Scientist: The target is a mitochondrial import inner membrane translocase subunit from Cryptosporidium: MTKLEKEEDSTIKEVQTILKTAVTQIMNNEVRKVCFEQCFQSKKSHSPLNRFDHQCLSRCMDKMFHAHSIVEQATIEKVKDLGSSENVQNI

The starting design is a 91-residue minibinder: MSDRLAELVEEFRSLASKLKEALSADREEIVEEVREELAEDEEEEGGDEDDERDEPIARAYVDGYFQMFAILIEILEALRSLFRAFRRRRR

The predicted pose of the binder on its target:
Amino acid sequence: MTKLEKEEDSTIKEVQTILKTAVTQIMNNEVRKVCFEQCFQSKKSHSPLNRFDHQCLSRCMDKMFHAHSIVEQATIEKVKDLGSSENVQNI
Amino acid sequence: MSDRLAELVEEFRSLASKLKEALSADREEIVEEVREELAEDEEEEGGDEDDERDEPIARAYVDGYFQMFAILIEILEALRSLFRAFRRRRR
Repeated sequence: MTKLEKEEDSTIKEVQTILKTAVTQIMNNEVRKVCFEQCFQSKKSHSPLNRFDHQCLSRCMDKMFHAHSIVEQATIEKVKDLGSSENVQNI
Repeated sequence: MSDRLAELVEEFRSLASKLKEALSADREEIVEEVREELAEDEEEEGGDEDDERDEPIARAYVDGYFQMFAILIEILEALRSLFRAFRRRRR
């Protein structure tokens, strides 16, 4: 491989890493936003989280990861429908 | 060789646009499917009336997932523009 081909392969890997990080951060931000609204919507700011708050957040996070799985499956099915004559790879 | 990134961006844009349209046509069906799965988990945990909170959670996650495609495309285009400007020419 030439130096230019090696640099382009490295650039593509860096872009893939940036995209994976962005997906993770987008998902984490959505979880934080929804779950804090869900568990604290009518509460004013309190310094300590009690055990009930921890349980509410944990349940909400489990729901959000489950929702992600469902949407991901729906997306995969649409990829198959759109690319039945074309092979399309998706993350 | 330097066009590999440009090809990836164009393929991702086309796929993301088609997926966004196809998923948007089924948006309410997907939201309902997520809501139903979340409601099943709540029955095991003994929650009642939490079903009304599942719809906002499902809708927020589906909308965030669609927004993720747009954000990823913008990141790819910004990176492509930076690499092109850095490597070859000014504009």

How does it sit?

Colleague: All structures and binding effects here are computed predictions, with no laboratory measurement behind them. The binder lays two helices against a mostly helical target. On its second helix, Tyr61, Tyr65, Met68 and Leu72 cover a hydrophobic surface that includes target Leu19, Val23, Met27 and Val71. Its first helix follows target Ala67, Ile70 and Lys78, while binder Glu42 and Asp54 form salt bridges with target Lys63.

Scientist: Does p.Glu33Arg + p.Gly64Ile in the binder do anything to binding at all?

Colleague: Yes, it greatly strengthens predicted binding, and this mutant becomes the current lead. Binder Gly64 only grazes the target, whereas isoleucine fills the space against target Met27, Glu30 and Val31. Binder Arg33 keeps glutamate's contact with target Ile70, and its reversed charge allows a salt bridge to target Glu77. Either substitution, or both, could explain the gain.

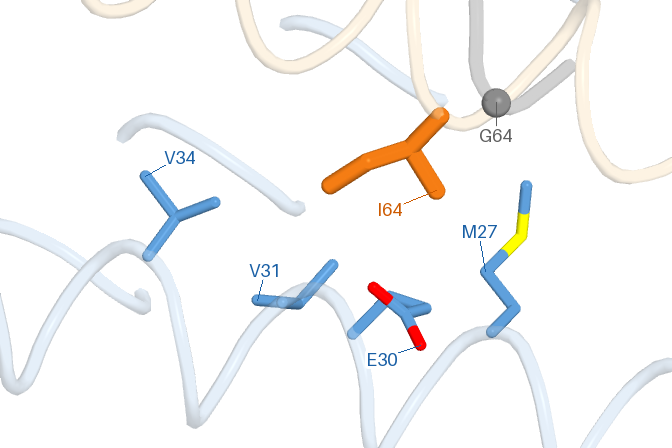
Binder p.Gly64Ile beside target Met27, Glu30 and Val31, with the old side chain gray, the new one orange and target residues blue. Here and below, any dashes link polar atoms that lie close in one sampled model; the text follows the consensus of the predictions, so the two can differ.

Scientist: Is p.Asp48Gly + p.Tyr65Asp something I'd regret ordering, binding-wise?

Colleague: Probably; predicted binding is far worse than the current lead's. Binder position 65 trades a hydrogen bond to target Thr75 for one to target His68, and salt bridges to target Glu77 and Lys63 are lost elsewhere. A carboxylate beside hydrophobic target Val71 may be costly. Binder position 48 has no lasting target contact either way, though glycine could loosen its loop.

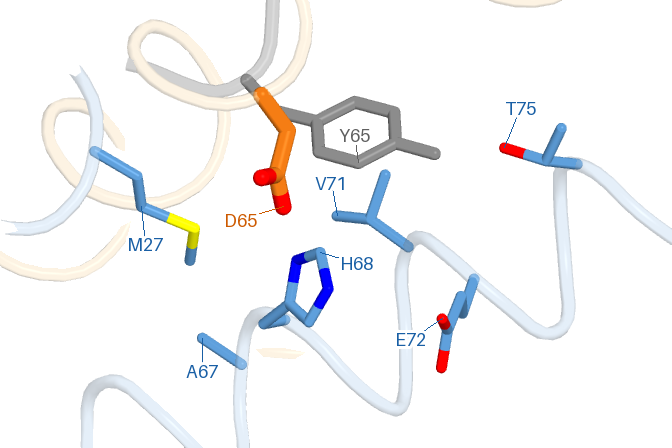
Binder p.Tyr65Asp near target His68, Val71 and Thr75.

Scientist: Does p.Tyr65Val + p.Leu76Phe render the binder less effective?

Colleague: Yes, much less effective in the predictions. Binder Val65 still meets target Val71 but cannot supply tyrosine's hydrogen bond to target Thr75. Binder Leu76 brushes target Leu19, while phenylalanine finds no stable partner. Losing tyrosine's reach is a plausible cause, though the pair doesn't isolate it.

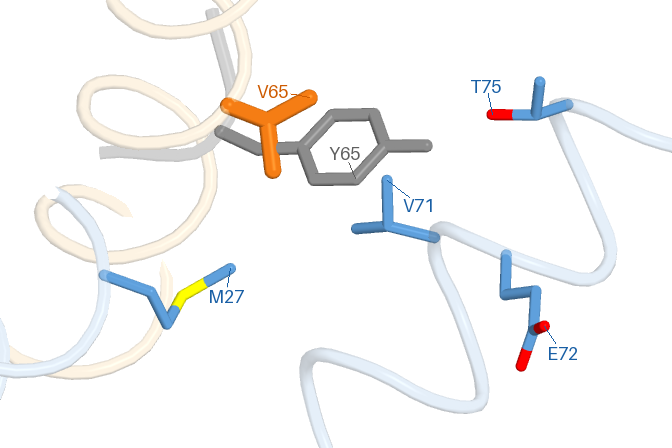
Binder p.Tyr65Val near target Val71 and Thr75.

Scientist: Does p.Leu38Phe + p.Ala60Val affect binding at all?

Colleague: Yes, it is predicted to weaken it severely. In the current lead, binder Leu38 rests against target Lys63 and His66, and binder Ala60 against target Val34. Larger side chains might crowd these spots, but the mutant cannot be placed reliably on the target, so its contacts are unknown.

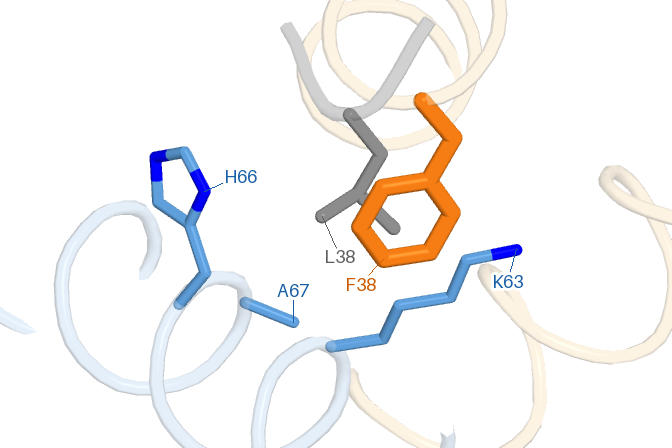
Binder p.Leu38Phe with target Lys63, His66 and Ala67.

Scientist: Would I regret ordering p.Tyr61Ala?

Colleague: Probably; modelled binding gets worse. Binder Tyr61 nestles among target Met27, Val31, Met64, Ala67 and Val71 and hydrogen-bonds to target His68. Alanine reaches only target Ala67. This lone substitution suggests that the pocket suits a large ring with a polar tip.

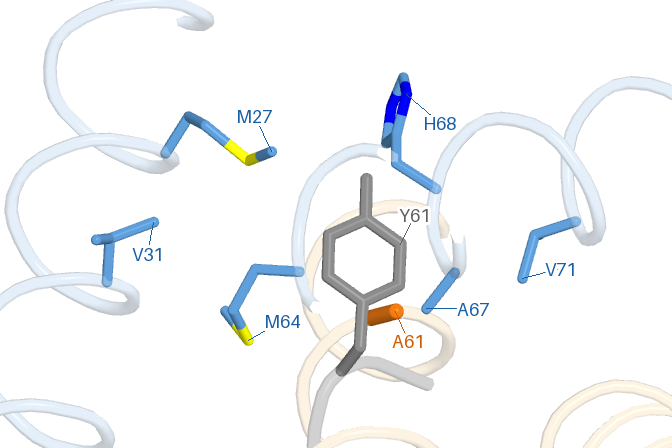
Binder p.Tyr61Ala among target Met27, Met64, Ala67 and His68.

Scientist: Does p.Leu72Phe + p.Phe83Lys make the binder less effective?

Colleague: Yes, far less, by prediction. In the current lead, binder Leu72 lies against target Leu19, and binder Phe83 skims target Val15. Extra bulk or a new charge might disturb this hydrophobic stretch, but the mutant's placement is too uncertain to tell.

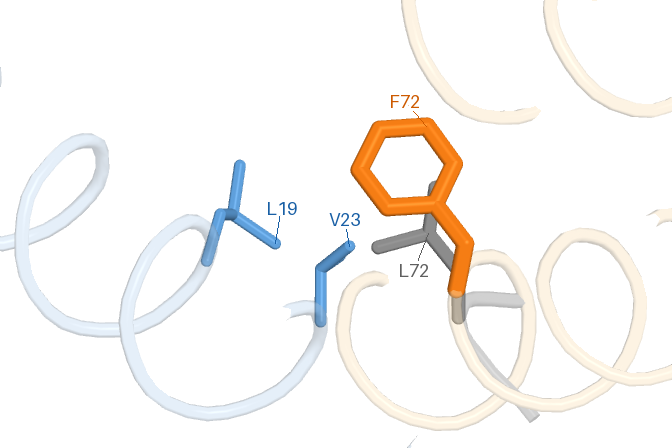
Binder p.Leu72Phe with target Leu19 and Val23.

Scientist: Does p.Leu19Gln + p.Asp48Asn do anything to binding?

Colleague: Yes, computed binding weakens sharply. Binder Leu19 touches target Lys78, Val79 and Leu82, of which glutamine retains only Val79. Binder Tyr65 also loses its hydrogen bond to target Thr75. Reduced packing may contribute, though removing the loop's charge at binder position 48 could matter even without a steady target contact.

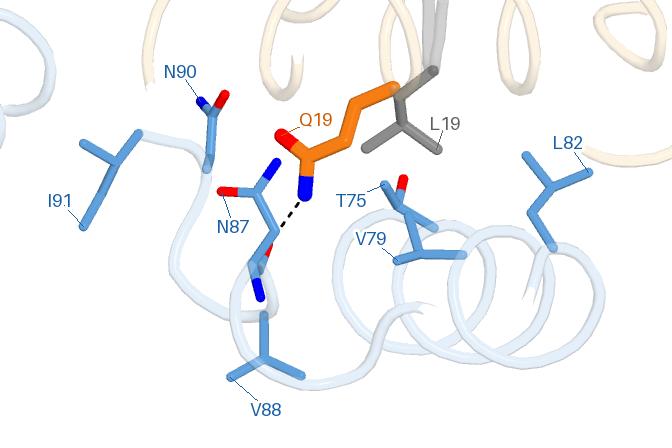
Binder p.Leu19Gln near target Thr75, Val79 and Leu82.

Scientist: Is p.Lys18Thr + p.Leu23Phe an order I'd regret?

Colleague: Probably; binding is expected to get worse. On the binder's first helix, Thr18 settles against target Leu82, which lysine hardly reaches. Binder Phe23 adds target Ala74 to leucine's contacts with target Thr75 and Lys78. These added contacts don't explain the decline.

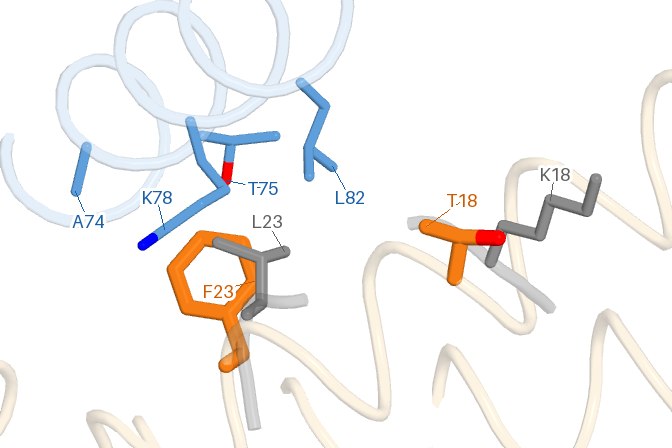
Binder p.Lys18Thr + p.Leu23Phe beside target Ala74, Thr75, Lys78 and Leu82.

Scientist: Does p.Met1Thr + p.Leu72Met leave the binder less effective?

Colleague: No, about equally effective as modelled, so the current lead stays. Binder Thr1 meets target Leu4, where methionine grazes target Glu7 and Glu8. Binder Met72 preserves leucine's contact with target Leu19, as one might expect of a flexible hydrophobic replacement.

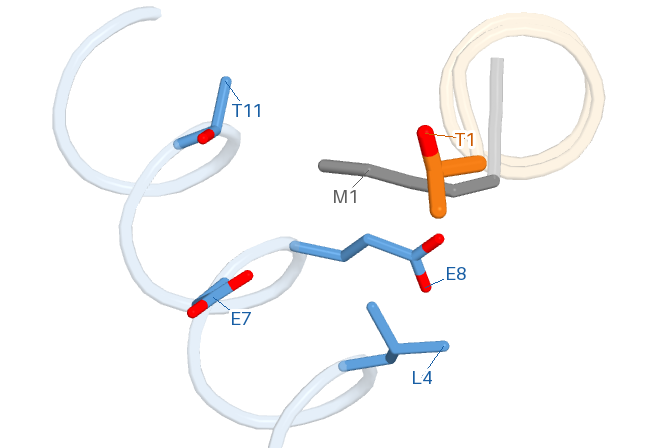
Binder p.Met1Thr near target Leu4, Glu7 and Glu8.

Scientist: Does p.Met1Ser + p.Tyr61Ala change binding at all?

Colleague: Yes, it weakens predicted binding. Binder Ser1 only brushes target Leu4, while binder Ala61 again gives up all of tyrosine's partners except target Ala67. Since p.Tyr61Ala alone fares similarly, the emptied pocket probably accounts for the loss.

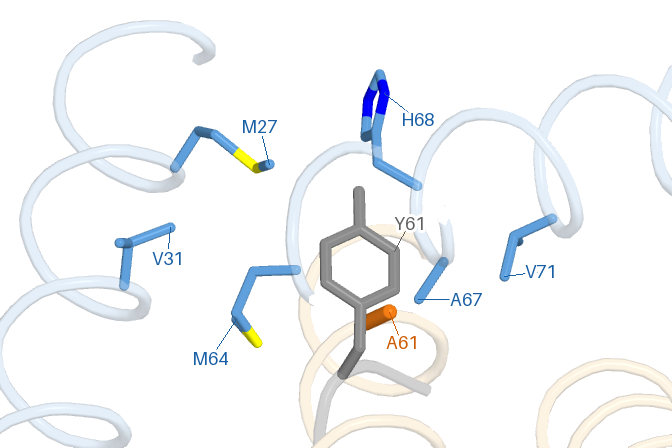
Binder p.Tyr61Ala among target Val31, Ala67, His68 and Val71.

Scientist: Binding-wise, would I regret p.Leu5Tyr + p.Arg53Phe?

Colleague: Not really; computed binding is about unchanged, and neither is carried forward. Binder position 5 shifts from target Thr11 to target Glu8 and Ile12. Binder Phe53, like arginine, only skims the area around target Gln38 and Cys56. Neither ring appears to find a pocket that rewards its size.

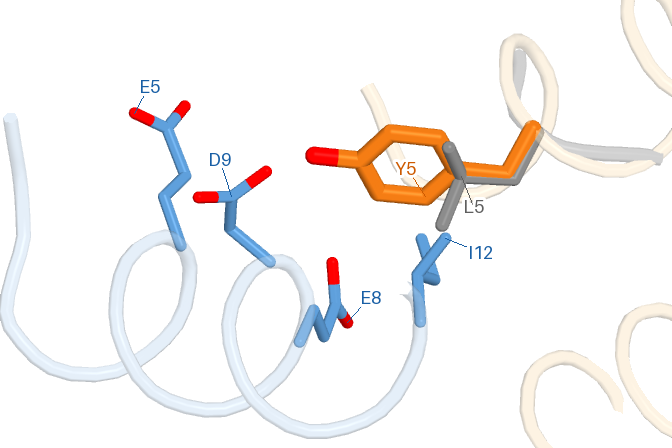
Binder p.Leu5Tyr near target Glu8 and Ile12, with the old binder overlaid on the new pose.

Scientist: Does p.Asp48Glu render the binder less effective?

Colleague: No, it is predicted to be about as effective, and the current lead stands. Neither acid at this binder loop position holds a target contact, and the charge is preserved. A salt bridge appears between binder Lys18 and target Glu86, without evident benefit.

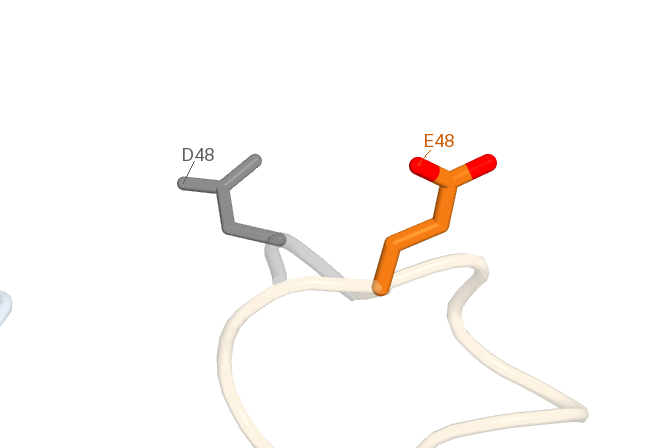
Binder p.Asp48Glu, with the old binder overlaid on the new pose and no target residue close enough to draw.

Scientist: Does p.Val34Ser + p.Tyr61Val have any effect on binding?

Colleague: Yes, modelled binding becomes much weaker. Binder Ser34 keeps target Ile70 but loses target Ala67. Binder Val61 loses target Met27, Val31 and the hydrogen bond to target His68. Valine retains more of the pocket than alanine does, yet this mutant fares worse, so the small, polar serine may add a cost of its own.

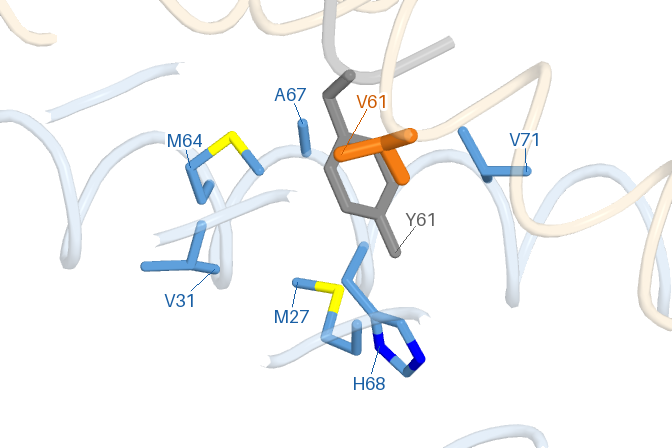
Binder p.Tyr61Val among target Met27, Val31, Met64 and His68.

Scientist: Is p.Glu37Met + p.Ile75Arg something I'd regret ordering?

Colleague: Probably; predicted binding gets far worse. Binder Met37 keeps target Ile70 and adds target His66, while binder Arg75 touches target Leu19 as isoleucine does. The contacts alone don't explain it, though a charge against that hydrophobic leucine could be unfavorable.

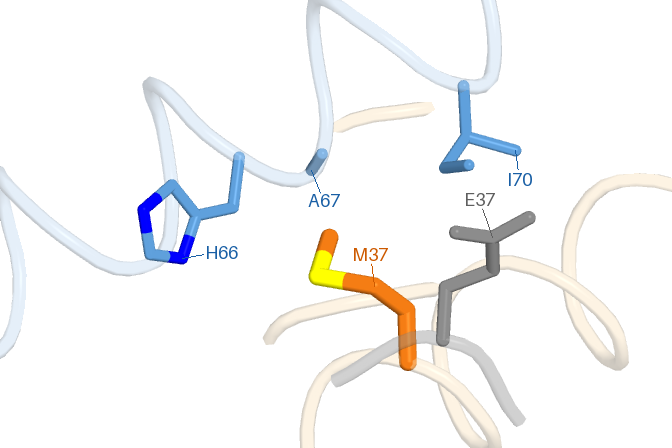
Binder p.Glu37Met beside target His66, Ala67 and Ile70.

Scientist: Does p.Leu8Tyr make the binder less effective?

Colleague: No, more effective in the predictions, and this mutant becomes the current lead. Binder Tyr8 keeps leucine's contact with target Ile12 and extends to target Gln16, with both packing and a hydrogen bond. Binder Arg4 also gains a salt bridge to target Asp9. A ring bearing a hydroxyl seems to suit this partly polar patch.

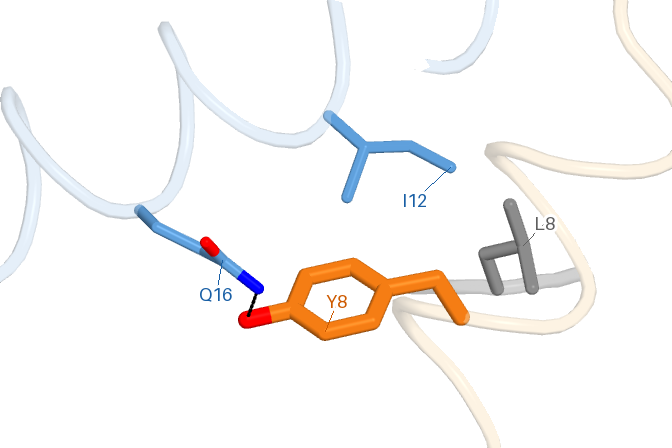
Binder p.Leu8Tyr beside target Ile12 and Gln16.

Scientist: Does p.Leu5Pro do anything to binding?

Colleague: Not really, it's predicted to be neutral and isn't kept. Binder Pro5 touches target Glu8 and Thr11 as well as leucine's partner, target Ile12. Proline usually disrupts helices, but is probably tolerated so near the start of one.

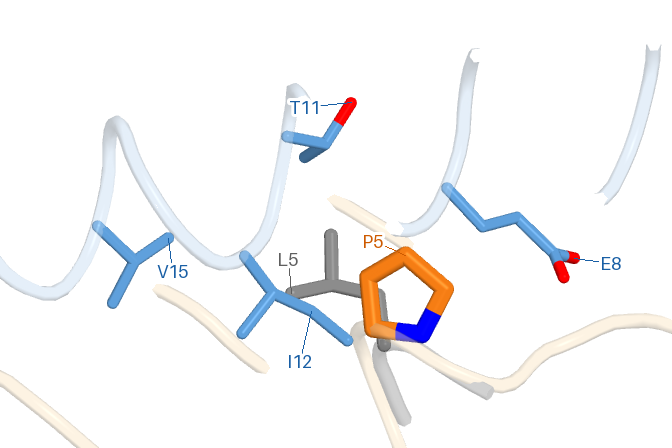
Binder p.Leu5Pro near target Glu8, Thr11 and Ile12.

Scientist: Would I regret ordering p.Tyr65His + p.Met68Gln?

Colleague: Probably; expected binding falls steeply. Binder His65 keeps target Val71 but loses target Met27 and the hydrogen bond to target Thr75. Binder Met68 covers target Val23, Ile26 and Met27, whereas glutamine touches only the last. Both substitutions plausibly thin the central hydrophobic packing, and their shares can't be separated.

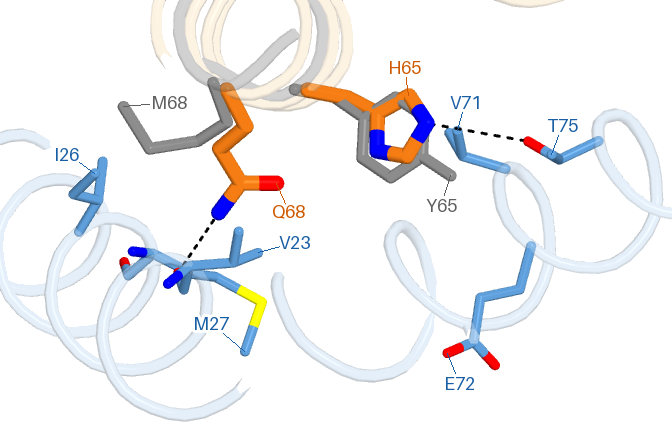
Binder p.Tyr65His + p.Met68Gln near target Val23, Ile26, Met27, Val71 and Thr75.

Scientist: Does p.Leu19Glu + p.Leu72Gln render the binder less effective?

Colleague: No, it is predicted to be more effective and becomes the current lead. Binder Glu19 gives up target Thr75, Lys78 and Leu82, keeps target Val79, and reaches target loop residues Asn87 and Val88, hydrogen-bonding to the latter's backbone. Binder Gln72 keeps target Leu19 and adds target Val23. Binder Tyr8 switches its hydrogen bond from target Gln16 to the backbone of target Ile91.

Securing the target's tail may be the benefit. That would fit the earlier mutant with binder Gln19, which lacks the backbone bond, but each comes with a second substitution, so the credit is uncertain.

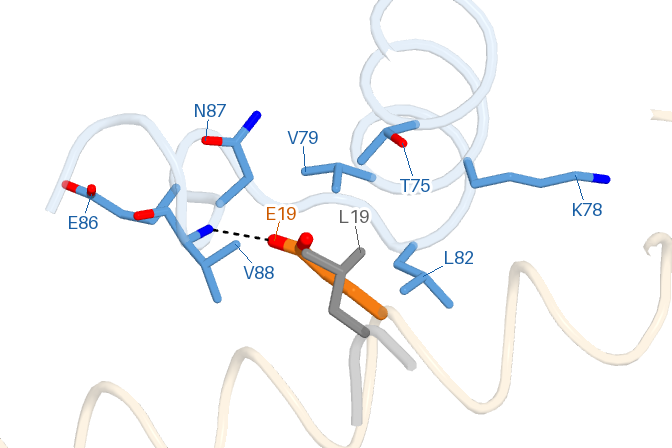
Binder p.Leu19Glu near target Val79, Asn87 and Val88.

Scientist: Which design is best overall?

Colleague: The one carrying p.Leu8Tyr + p.Leu19Glu + p.Glu33Arg + p.Gly64Ile + p.Leu72Gln. Its interface is confidently modelled, and its predicted binding is far better than the starting design's. Its sequence is: MSDRLAEYVEEFRSLASKEKEALSADREEIVERVREELAEDEEEEGGDEDDERDEPIARAYVDIYFQMFAIQIEILEALRSLFRAFRRRRR

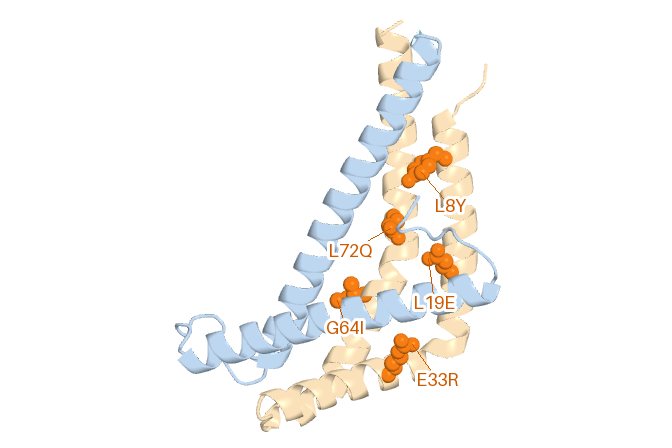
The whole final complex, with the target pale blue, the binder pale orange and side chains that differ from the start as orange spheres.

Scientist: So what does this target want from a binder?

Colleague: The predictions favor a hydrophobic center on the binder's second helix, with tyrosines that both pack and hydrogen-bond. Binder Tyr61, facing target Met27 and His68, has the clearest support. Binder Tyr65, reaching target Val71 and Thr75, is replaced only in pairs, but every such mutant fares far worse. Alongside them, binder Ile64 and Met68 cover the target's nonpolar face from Val23 to Val31.

Around that center, the predictions favor polar groups with specific partners: binder Tyr8 near target Gln16 or Ile91, binder Arg33 opposite target Glu77, and binder Glu19 at the backbone of target Val88. Of these, only Tyr8 is supported on its own; Arg33 comes with binder Ile64, and Glu19 with binder Gln72.

They disfavor shrinking either central tyrosine. With the caution that paired substitutions require, they also argue against polar or charged replacements at binder positions 34, 68 and 75, and extra bulk at 38 and 60. Binder positions 1 and 5 look tolerant, and new contacts there bring no predicted gain.